The target is a Mop domain-containing protein, or possibly one domain of it, and the binder is an antibody Fv. Every structure and binding outcome here comes from computation, with nothing measured.

Target sequence: MQISARNTLQGQVTSLKLGDVEAEVTLRIEDGVEITATITRASAERLGLAEGKVAHAVIKASDVMIAVGD

Starting design: VH: EVKLVESGGGLVKPGGSLKLSCAASGFTFSQAFMSWVRQTPEKRLEWVATIVLSGSETYSLDSVKGRFTFFRDNARNTLYLQMSSLRSEDTAMYFCSRYSALTGFSYWGQGTLVTVSS VL: DVLMTQTPLSLPVGLGDQASISCRSSQSLDNELTSNFLEWYLQKPGQSPKLLIYKTSSRASGVPDRFSGSGSGTDFTLKISRVEAEDLGVYYCFQHLHEPRTFGGGTKLEIK

Here is the predicted structure of the unmutated complex.
């Protein structure tokens, strides 16, 4: 598989919640930093996702928002 | 500081049982994947099992499935290994370790020795 | 099971010398995104193993910069640029891409 993505973050699955249609996956990227994704249940199964597994968060650059506090 | 202390090892005959414990402190135990790693008399290291945060799933060697039961008590910050149907090849120093697939086995206890001999 | 073969089994070195330890896996340790599934551990005499390198080339906290890891696919190397007495012990590689996760057989670093 080849992906043209500028943001790829290796993580470990800490939570996988399977619904009928969707799955909510939480990846720990490092201590205190997590990313949550919603994907199809079929995708979660095809990817073999389970708690404890290594997975990557892949984020298109155009979907990243930047904020600065006052 | 992270501290892991294993206990419960000893001498048993083949077919016997032992229960190992690992007391953990210095980190949020319920937020850590925990593992058992053993070292044989020949000094080979062997990953035995990793248990997820809640204890709901365990990944382990096929050779210990059905004989070893892995569980954790997050309220008591303790990791357990119940061994049964022990064989001579299970003779090893058993280490408890805090594990992350991102940063490895970053903390290890001193180990507890299990000897299976007639 | 993925076999992890380390060479040499024993490596005598002089203090201050460079040391190089090889770890070869029977299957590729790359997924399509990374080769971050190999770790190195040092076990000093009478001690528990300690993490040296994770994600193939990242040094663990407190590990001196004379240690470096590299590799991809099936071939991985740990280098020590100037061996010190505290570096003596047995070095193990470890892969965690394929189940069951497996260690190499170890390389004993000793002073000649």
């Amino acid at each position: 598989m080849q992906i043209s993505a500028r943001n790829t973050l290796q993580g470990q699955v800490t939570s996988l919640k399977l619904g009928d249609v969707e799955a909510e996956v939480t990846l720990r990227i490092e201590d205190g930093v997590e990313i949550t994704a919603t994907i199809t249940r079929a995708s979660a199964e095809r990817l073999g996702l389970a708690e404890g597994k290594v997975a990557h968060a892949v984020i298109k650059a155009s979907d990243v928002m930047i904020a600065v506090g006052d | 500081e992270v501290k892991l202390v294993e206990s419960g090892g000893g001498l048993v005959k083949p077919g016997g049982s032992l229960k190992l414990s690992c007391a953990a402190s210095g980190f949020t135990f319920s937020q850590a994947f925990m593992s058992w790693v053993r070292q044989t008399p020949e000094k080979r290291l062997e990953w035995v099992a990793t248990i997820v945060l809640s204890g709901s799933e365990t990944y382990s060697l096929d050779s210990v499935k059905g004989r070893f039961t892995f569980f954790r008590d997050n309220a008591r910050n303790t990791l357990y290994l119940q061994m049964s149907s022990l064989r001579s090849e299970d003779t090893a120093m058993y280490f408890c370790s805090r594990y992350s697939a991102l940063t490895g086995f970053s903390y290890w206890g001193q180990g507890t020795l299990v000897t299976v001999s007639s | 099971d993925v076999l992890m073969t380390q060479t040499p089994l024993s490596l005598p070195v002089g203090l201050g010398d460079q040391a190089s330890i090889s770890c070869r896996s029977s299957q590729s340790l790359d997924n399509e995104l990374t080769s971050n599934f190999l770790e190195w551990y040092l076990q000093k005499p009478g001690q528990s193993p300690k993490l040296l390198i994770y994600k193939t080339s990242s040094r663990a906290s407190g590990v001196p910069d004379r240690f470096s890891g590299s590799g991809s696919g099936t071939d991985f190397t740990l280098k020590i640029s100037r061996v010190e007495a505290e570096d003596l012990g047995v070095y193990y590689c470890f892969q965690h891409l394929h189940e069951p996760r497996t260690f190499g057989g170890g390389t004993k670093l000793e002073i000649k």

Numbering is sequential along each chain. The binder sits against the target's strands and an adjoining loop. Heavy-chain F33 lies across target Q12, T14, E51 and G52, while heavy-chain Q31 hydrogen-bonds to target R28. The CDR-H3 loop reaches target Q10 to Q12, and CDR-L1 meets target M1, Q10, V54 and H56. This is the first working design, against which mutants are compared until one replaces it.

Hypothetically, would heavy-chain A101S with light-chain H96F make binding worse or better?

Prediction: Much worse. Heavy-chain A101, in CDR-H3, rests against target Q12 and hydrogen-bonds to it through the backbone. Serine adds a hydroxyl to that close fit, while the CDR-L3 mutation enlarges a residue with no lasting target contact. The mutant cannot be placed reliably, so the cause is unclear.

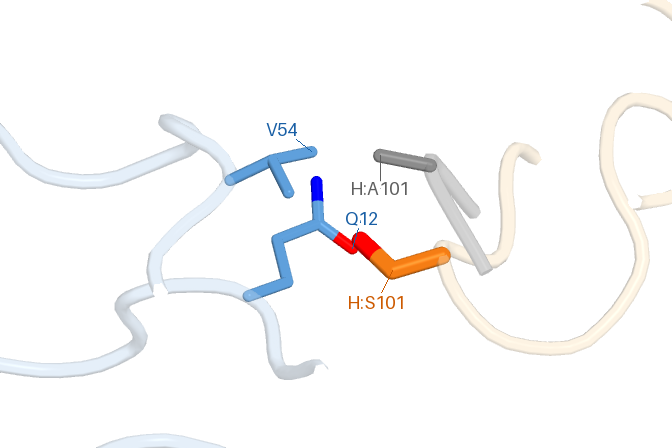
Heavy-chain A101S, overlaid on the earlier pose near target Q12 and V54, with the old side chain gray, the new one orange and target residues blue. Throughout, dashed lines are the polar contacts of just the one model drawn; the text follows the consensus of the predictions, so the two can differ.

Do heavy-chain Y59F and L102I improve recognition of the target?

Prediction: No, recognition worsens. In CDR-H2, heavy-chain Y59 hydrogen-bonds to the target E51 backbone, and phenylalanine lacks its hydroxyl. Isoleucine moves the branch point of heavy-chain L102, which fits against target Q10, G11, Q12 and I29. Either could matter, but the new pose is uncertain.

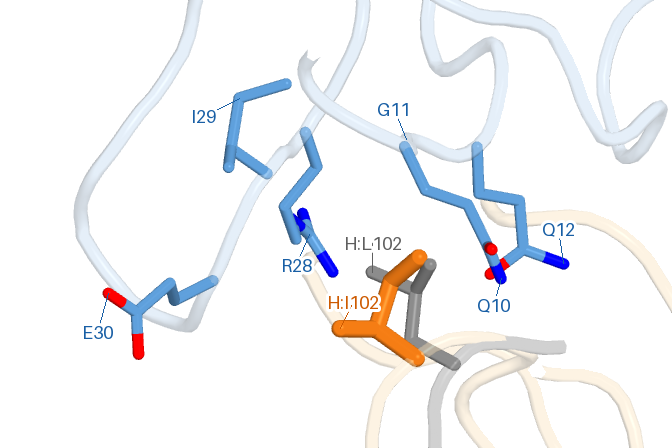
Heavy-chain L102I with target Q10 to Q12 and R28 to E30.

Is the mutant with heavy-chain F33Y, Y99E and A101G better, worse or the same as the working design?

Prediction: Worse. These add a hydroxyl to the CDR-H1 ring, put a charge at a CDR-H3 position without steady target contact, and remove the methyl group beside target Q12. With no dependable pose, their effects cannot be separated.

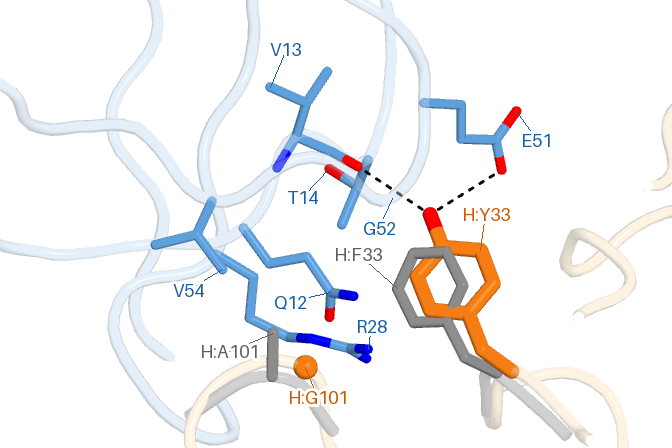
Heavy-chain F33Y and A101G near target Q12, T14, E51 and G52.

Is heavy-chain Y99M with S100T worth pursuing for binding?

Prediction: No, it binds less well. Of these CDR-H3 residues, only heavy-chain S100 touches the target, grazing Q12, and the mutant's placement is unresolved. Contacts explain little, though losing a ring and adding a branch might reshape the loop.

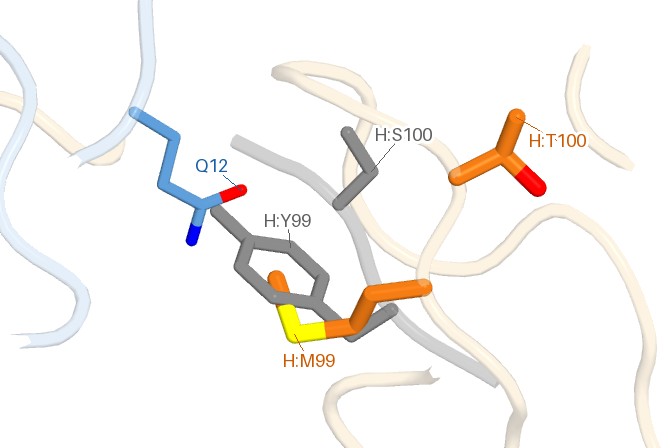
Heavy-chain S100T and Y99M, overlaid on the earlier pose near target Q12.

Would heavy-chain F33N with light-chain T34Q weaken or strengthen binding?

Prediction: Weaken it greatly, leaving no trustworthy pose. Asparagine probably cannot cover the patch from target Q12 to G52 as phenylalanine does. The longer glutamine in CDR-L1 may also disturb the contact threonine makes with target H56.

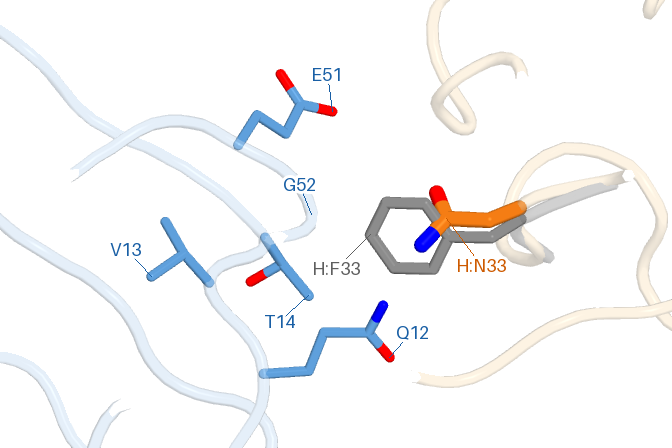
Heavy-chain F33N, overlaid on the earlier pose near target Q12, T14, E51 and G52.

Does heavy-chain Y59H with light-chain F37I confer better recognition?

Prediction: No, it declines. Histidine may be too short to reach the target E51 backbone as tyrosine does, and isoleucine removes the CDR-L1 ring lying against target V54. Both explanations are tentative because the mutant's position is uncertain.

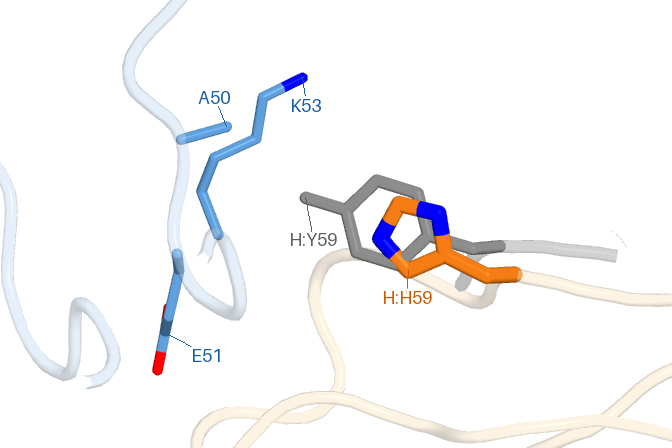
Heavy-chain Y59H with target A50, E51 and K53.

How does the mutant with heavy-chain Y59N and Y99D compare with the working design?

Prediction: It is far worse and has no reliable placement. Asparagine lacks both tyrosine's reach toward target E51 and its broad face against target K53. Aspartate replaces the CDR-H3 ring with a charge, which may contribute too.

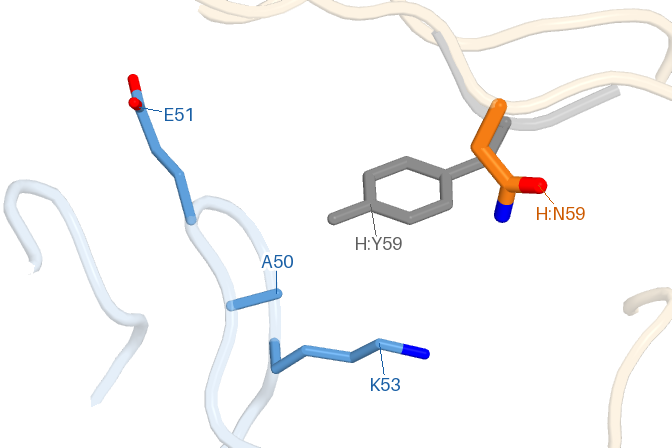
Heavy-chain Y59N, overlaid on the earlier pose near target A50, E51 and K53.

Are heavy-chain Y99E and L102T, together with light-chain T34S, worth pursuing?

Prediction: No, binding is much weaker. Threonine offers less nonpolar surface than leucine to target G11 and I29, serine trims the side chain beside target H56, and glutamate again charges CDR-H3. The model settles on no clear arrangement, so no single mutation can be blamed.

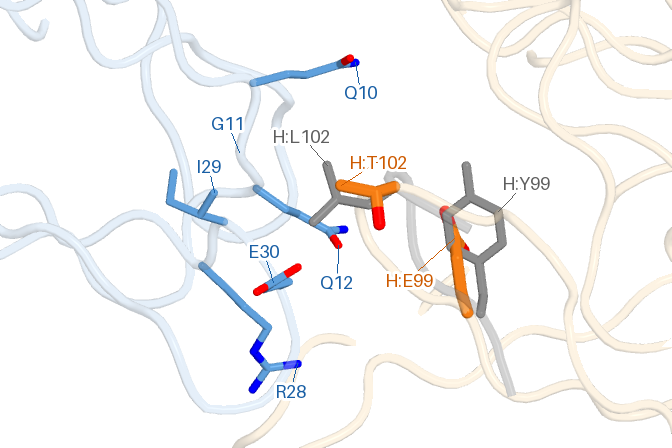
Heavy-chain L102T and Y99E, overlaid on the earlier pose near target Q10 to Q12 and I29.

Hypothetically, would heavy-chain S100R with light-chain T34P hurt or help binding?

Prediction: Hurt it badly. A long, charged arginine replaces the small serine that brushes target Q12, and proline constrains the CDR-L1 backbone beside target H56. Crowding or loop distortion is plausible, but the pose is too uncertain to tell.

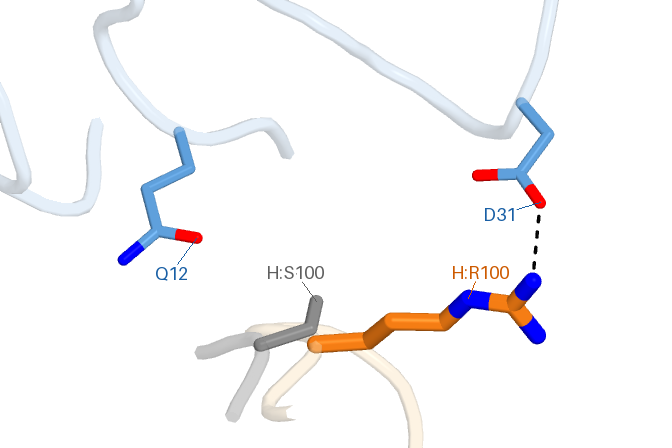
Heavy-chain S100R with target Q12 and D31.

Do light-chain N31D and L33F improve recognition?

Prediction: Yes, recognition improves. In CDR-L1, leucine meets only target H56, whereas phenylalanine spreads over target T8, H56 and V58. The aspartate only skims target H56, as asparagine does. Broader coverage by the ring is the likelier explanation, although neither mutation is tested alone. Both enter the working design.

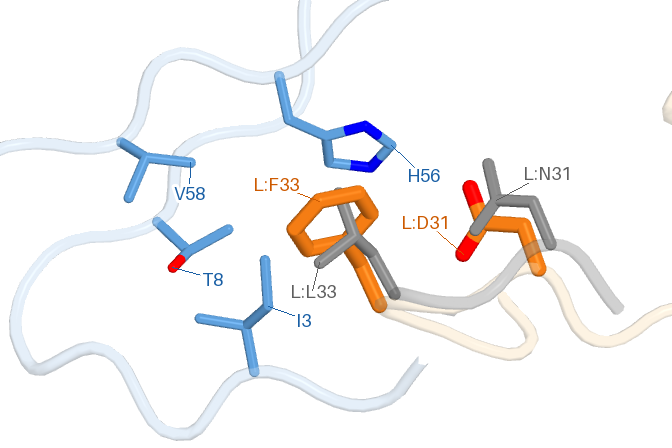
Light-chain L33F and N31D with target I3, T8, H56 and V58.

Is the mutant with heavy-chain F33Y and L102M better, worse or unchanged?

Prediction: Worse. Tyrosine gains a hydrogen bond to the target V13 backbone but loses contact with target T14. Methionine keeps target Q10 and G11 while exchanging I29 for V54. The new bond apparently does not make up for the altered packing.

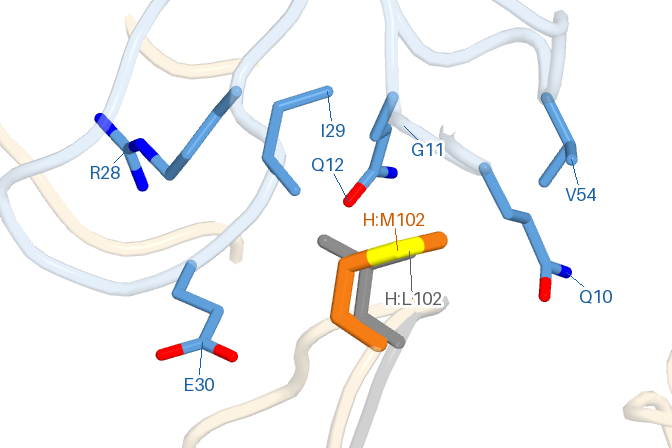
Heavy-chain L102M with target Q10, G11, I29 and V54.

Is heavy-chain R98H with light-chain F33Q worth pursuing?

Prediction: No, it binds far less well and cannot be positioned with confidence. Histidine, shorter and mostly neutral, is unlikely to keep the CDR-H3 arginine's salt bridge to target D31. Glutamine also gives up the ring covering target T8, H56 and V58.

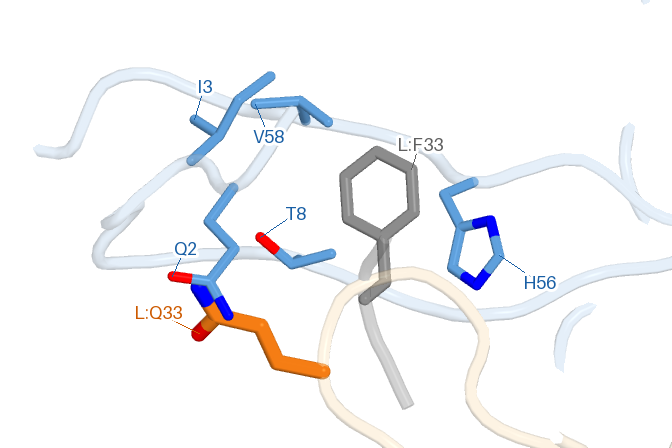
Light-chain F33Q, overlaid on the earlier pose near target T8, H56 and V58.

Would heavy-chain F33E with light-chain T34S make binding worse or better?

Prediction: Worse. Glutamate hydrogen-bonds to target Q12 but loses the ring's packing against target Q12, T14 and G52. Serine, like threonine, only grazes target Q10 and H56. Light-chain N36 regains a hydrogen bond to target Q10, present at the start, while heavy-chain A101 loses its bond to target Q12. Polar contacts seem a poor substitute for this ring.

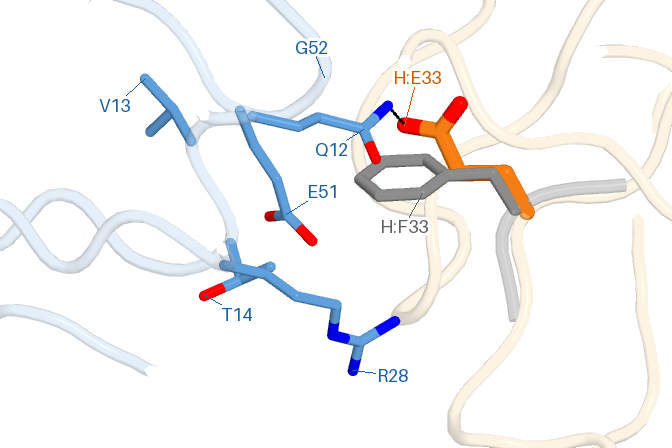
Heavy-chain F33E with target Q12, T14 and G52.

Do heavy-chain Y99A and S100G, with light-chain D31E, confer improved recognition?

Prediction: No, recognition falls sharply. The original residues make only glancing contact, the heavy-chain pair with target Q12 and the aspartate with target H56. No credible pose emerges to explain the drop, though removing a ring and adding glycine could loosen CDR-H3.

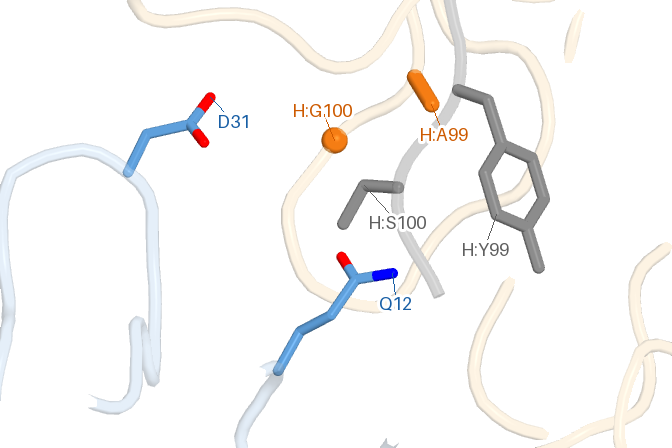
Heavy-chain S100G and Y99A with target Q12 and D31.

Is heavy-chain L53G with L102Y better than, worse than or equal to the working design?

Prediction: Worse. In CDR-H2, glycine loses leucine's contact with target T14 and its backbone hydrogen bond to target E51. Tyrosine leaves target Q10 and G11 to lie along R28 to D31, hydrogen-bonding to the last of these. Heavy-chain S54 and light-chain T34 gain bonds to target E51 and Q10 respectively, but heavy-chain Q31 loses one to target R28. The two leucines' original fit may matter more than these additions.

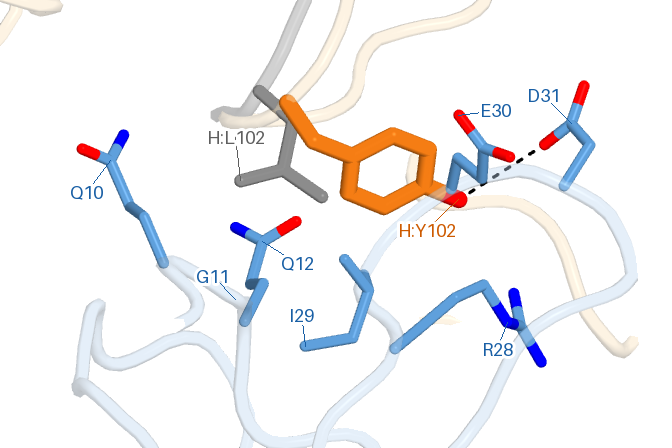
Heavy-chain L102Y with target Q10, G11 and R28 to D31.

Is heavy-chain Y99W with light-chain E99D worth pursuing?

Prediction: Yes, it binds better. Tryptophan only brushes target Q12, as tyrosine does, but its large ring may support CDR-H3. The shorter acid in CDR-L3 now lightly touches positively charged target K53, and light-chain N36 hydrogen-bonds to target Q10. The credit cannot be divided, and both mutations join the working design.

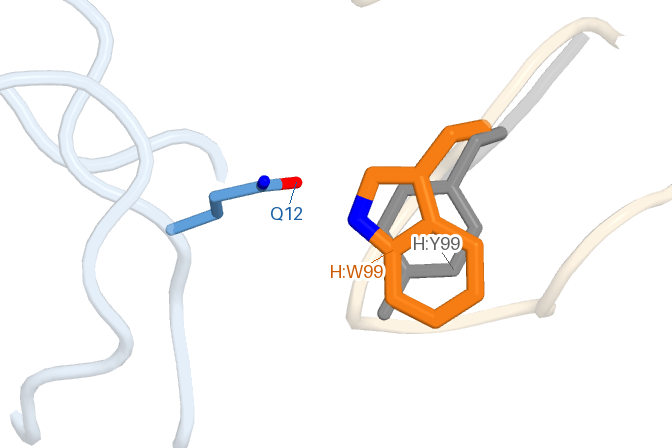
Heavy-chain Y99W with target Q12.

Hypothetically, would heavy-chain V52L with light-chain N36G weaken or strengthen binding?

Prediction: Weaken it. In CDR-H2, leucine keeps valine's contact with target E51, which also gains packing from heavy-chain F33 and a backbone hydrogen bond from heavy-chain L53. Glycine, however, removes the CDR-L1 amide bonded to target Q10. That loss, or a looser loop, may outweigh the gains.

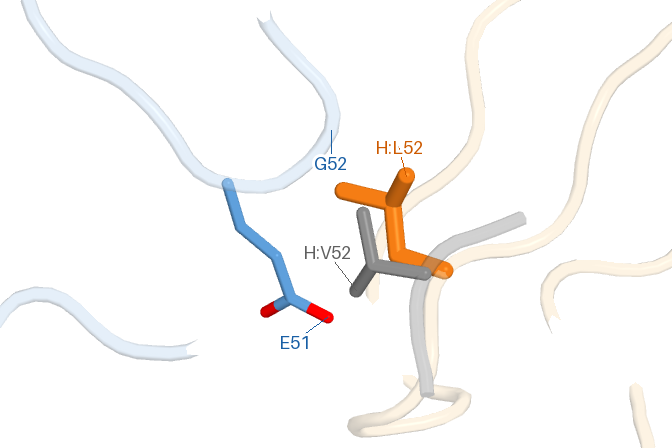
Heavy-chain V52L with target E51 and G52.

Do heavy-chain E57T and T103S, with light-chain R101H, improve recognition?

Prediction: Yes, it improves. None of the new residues, in CDR-H2, CDR-H3 and CDR-L3 respectively, touches the target consistently, and the glutamate's faint contact with target A50 disappears. Contacts do not explain the gain, though removing an acid from the loop facing target E51 might ease repulsion. All three mutations are kept.

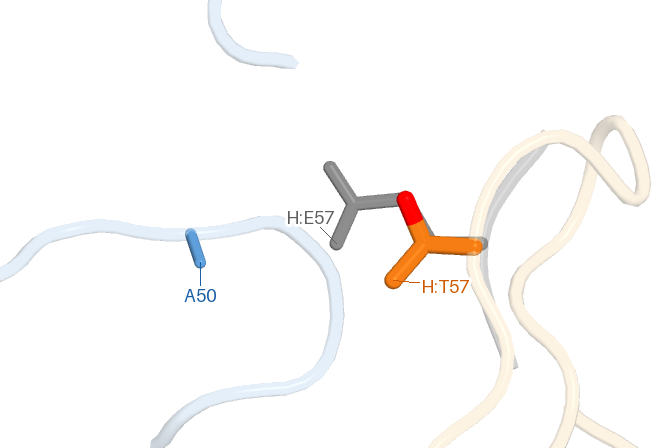
Heavy-chain E57T with target A50.

This last working design is the best overall. It carries heavy-chain E57T, Y99W and T103S, and light-chain N31D, L33F, E99D and R101H. It is predicted to bind far better than the start, with moderate confidence in the modelled interface.

Final design: VH: EVKLVESGGGLVKPGGSLKLSCAASGFTFSQAFMSWVRQTPEKRLEWVATIVLSGSTTYSLDSVKGRFTFFRDNARNTLYLQMSSLRSEDTAMYFCSRWSALSGFSYWGQGTLVTVSS VL: DVLMTQTPLSLPVGLGDQASISCRSSQSLDDEFTSNFLEWYLQKPGQSPKLLIYKTSSRASGVPDRFSGSGSGTDFTLKISRVEAEDLGVYYCFQHLHDPHTFGGGTKLEIK

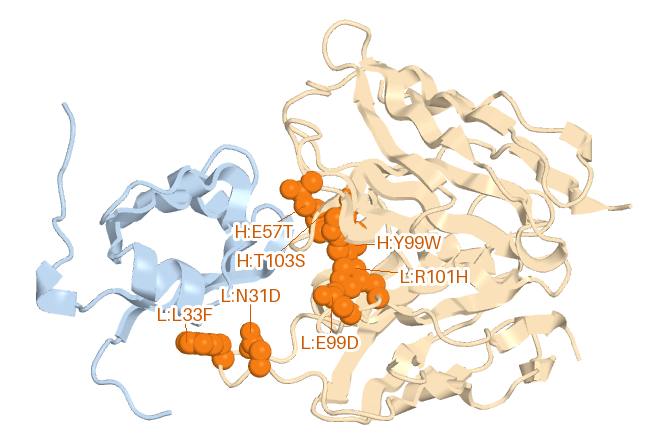
The whole final complex, with the target pale blue, the binder pale orange and side chains that differ from the start as orange spheres.

The predictions favor broad nonpolar contacts across this target's strands. That means phenylalanine at heavy-chain 33 over target Q12, T14 and G52, and at light-chain 33 over target M1, T8, H56 and V58. They also favor keeping leucine at heavy-chain 102 against target Q10, G11, R28 and I29, with small heavy-chain A101 bonded to target Q12. Heavy-chain V52 and L53 and light-chain F37 add packing at target E51, T14 and V54, respectively.

Polar partners complete the favored interface. Heavy-chain Q31 hydrogen-bonds to target R28, heavy-chain Y59 to the target E51 backbone, and light-chain N36 to target Q10. In the final model, light-chain D31 also hydrogen-bonds to target H56, and light-chain D99 forms a salt bridge with target K53. A large aromatic residue appears preferable at heavy-chain 99 despite its slight contact.

The predictions argue against making either phenylalanine at position 33 polar, replacing heavy-chain Y59 or L102, or introducing glycine or proline into the contacting loops. Because every mutant combines mutations, these preferences remain inferences, but extra hydrogen bonds repeatedly fail to compensate when packing is lost.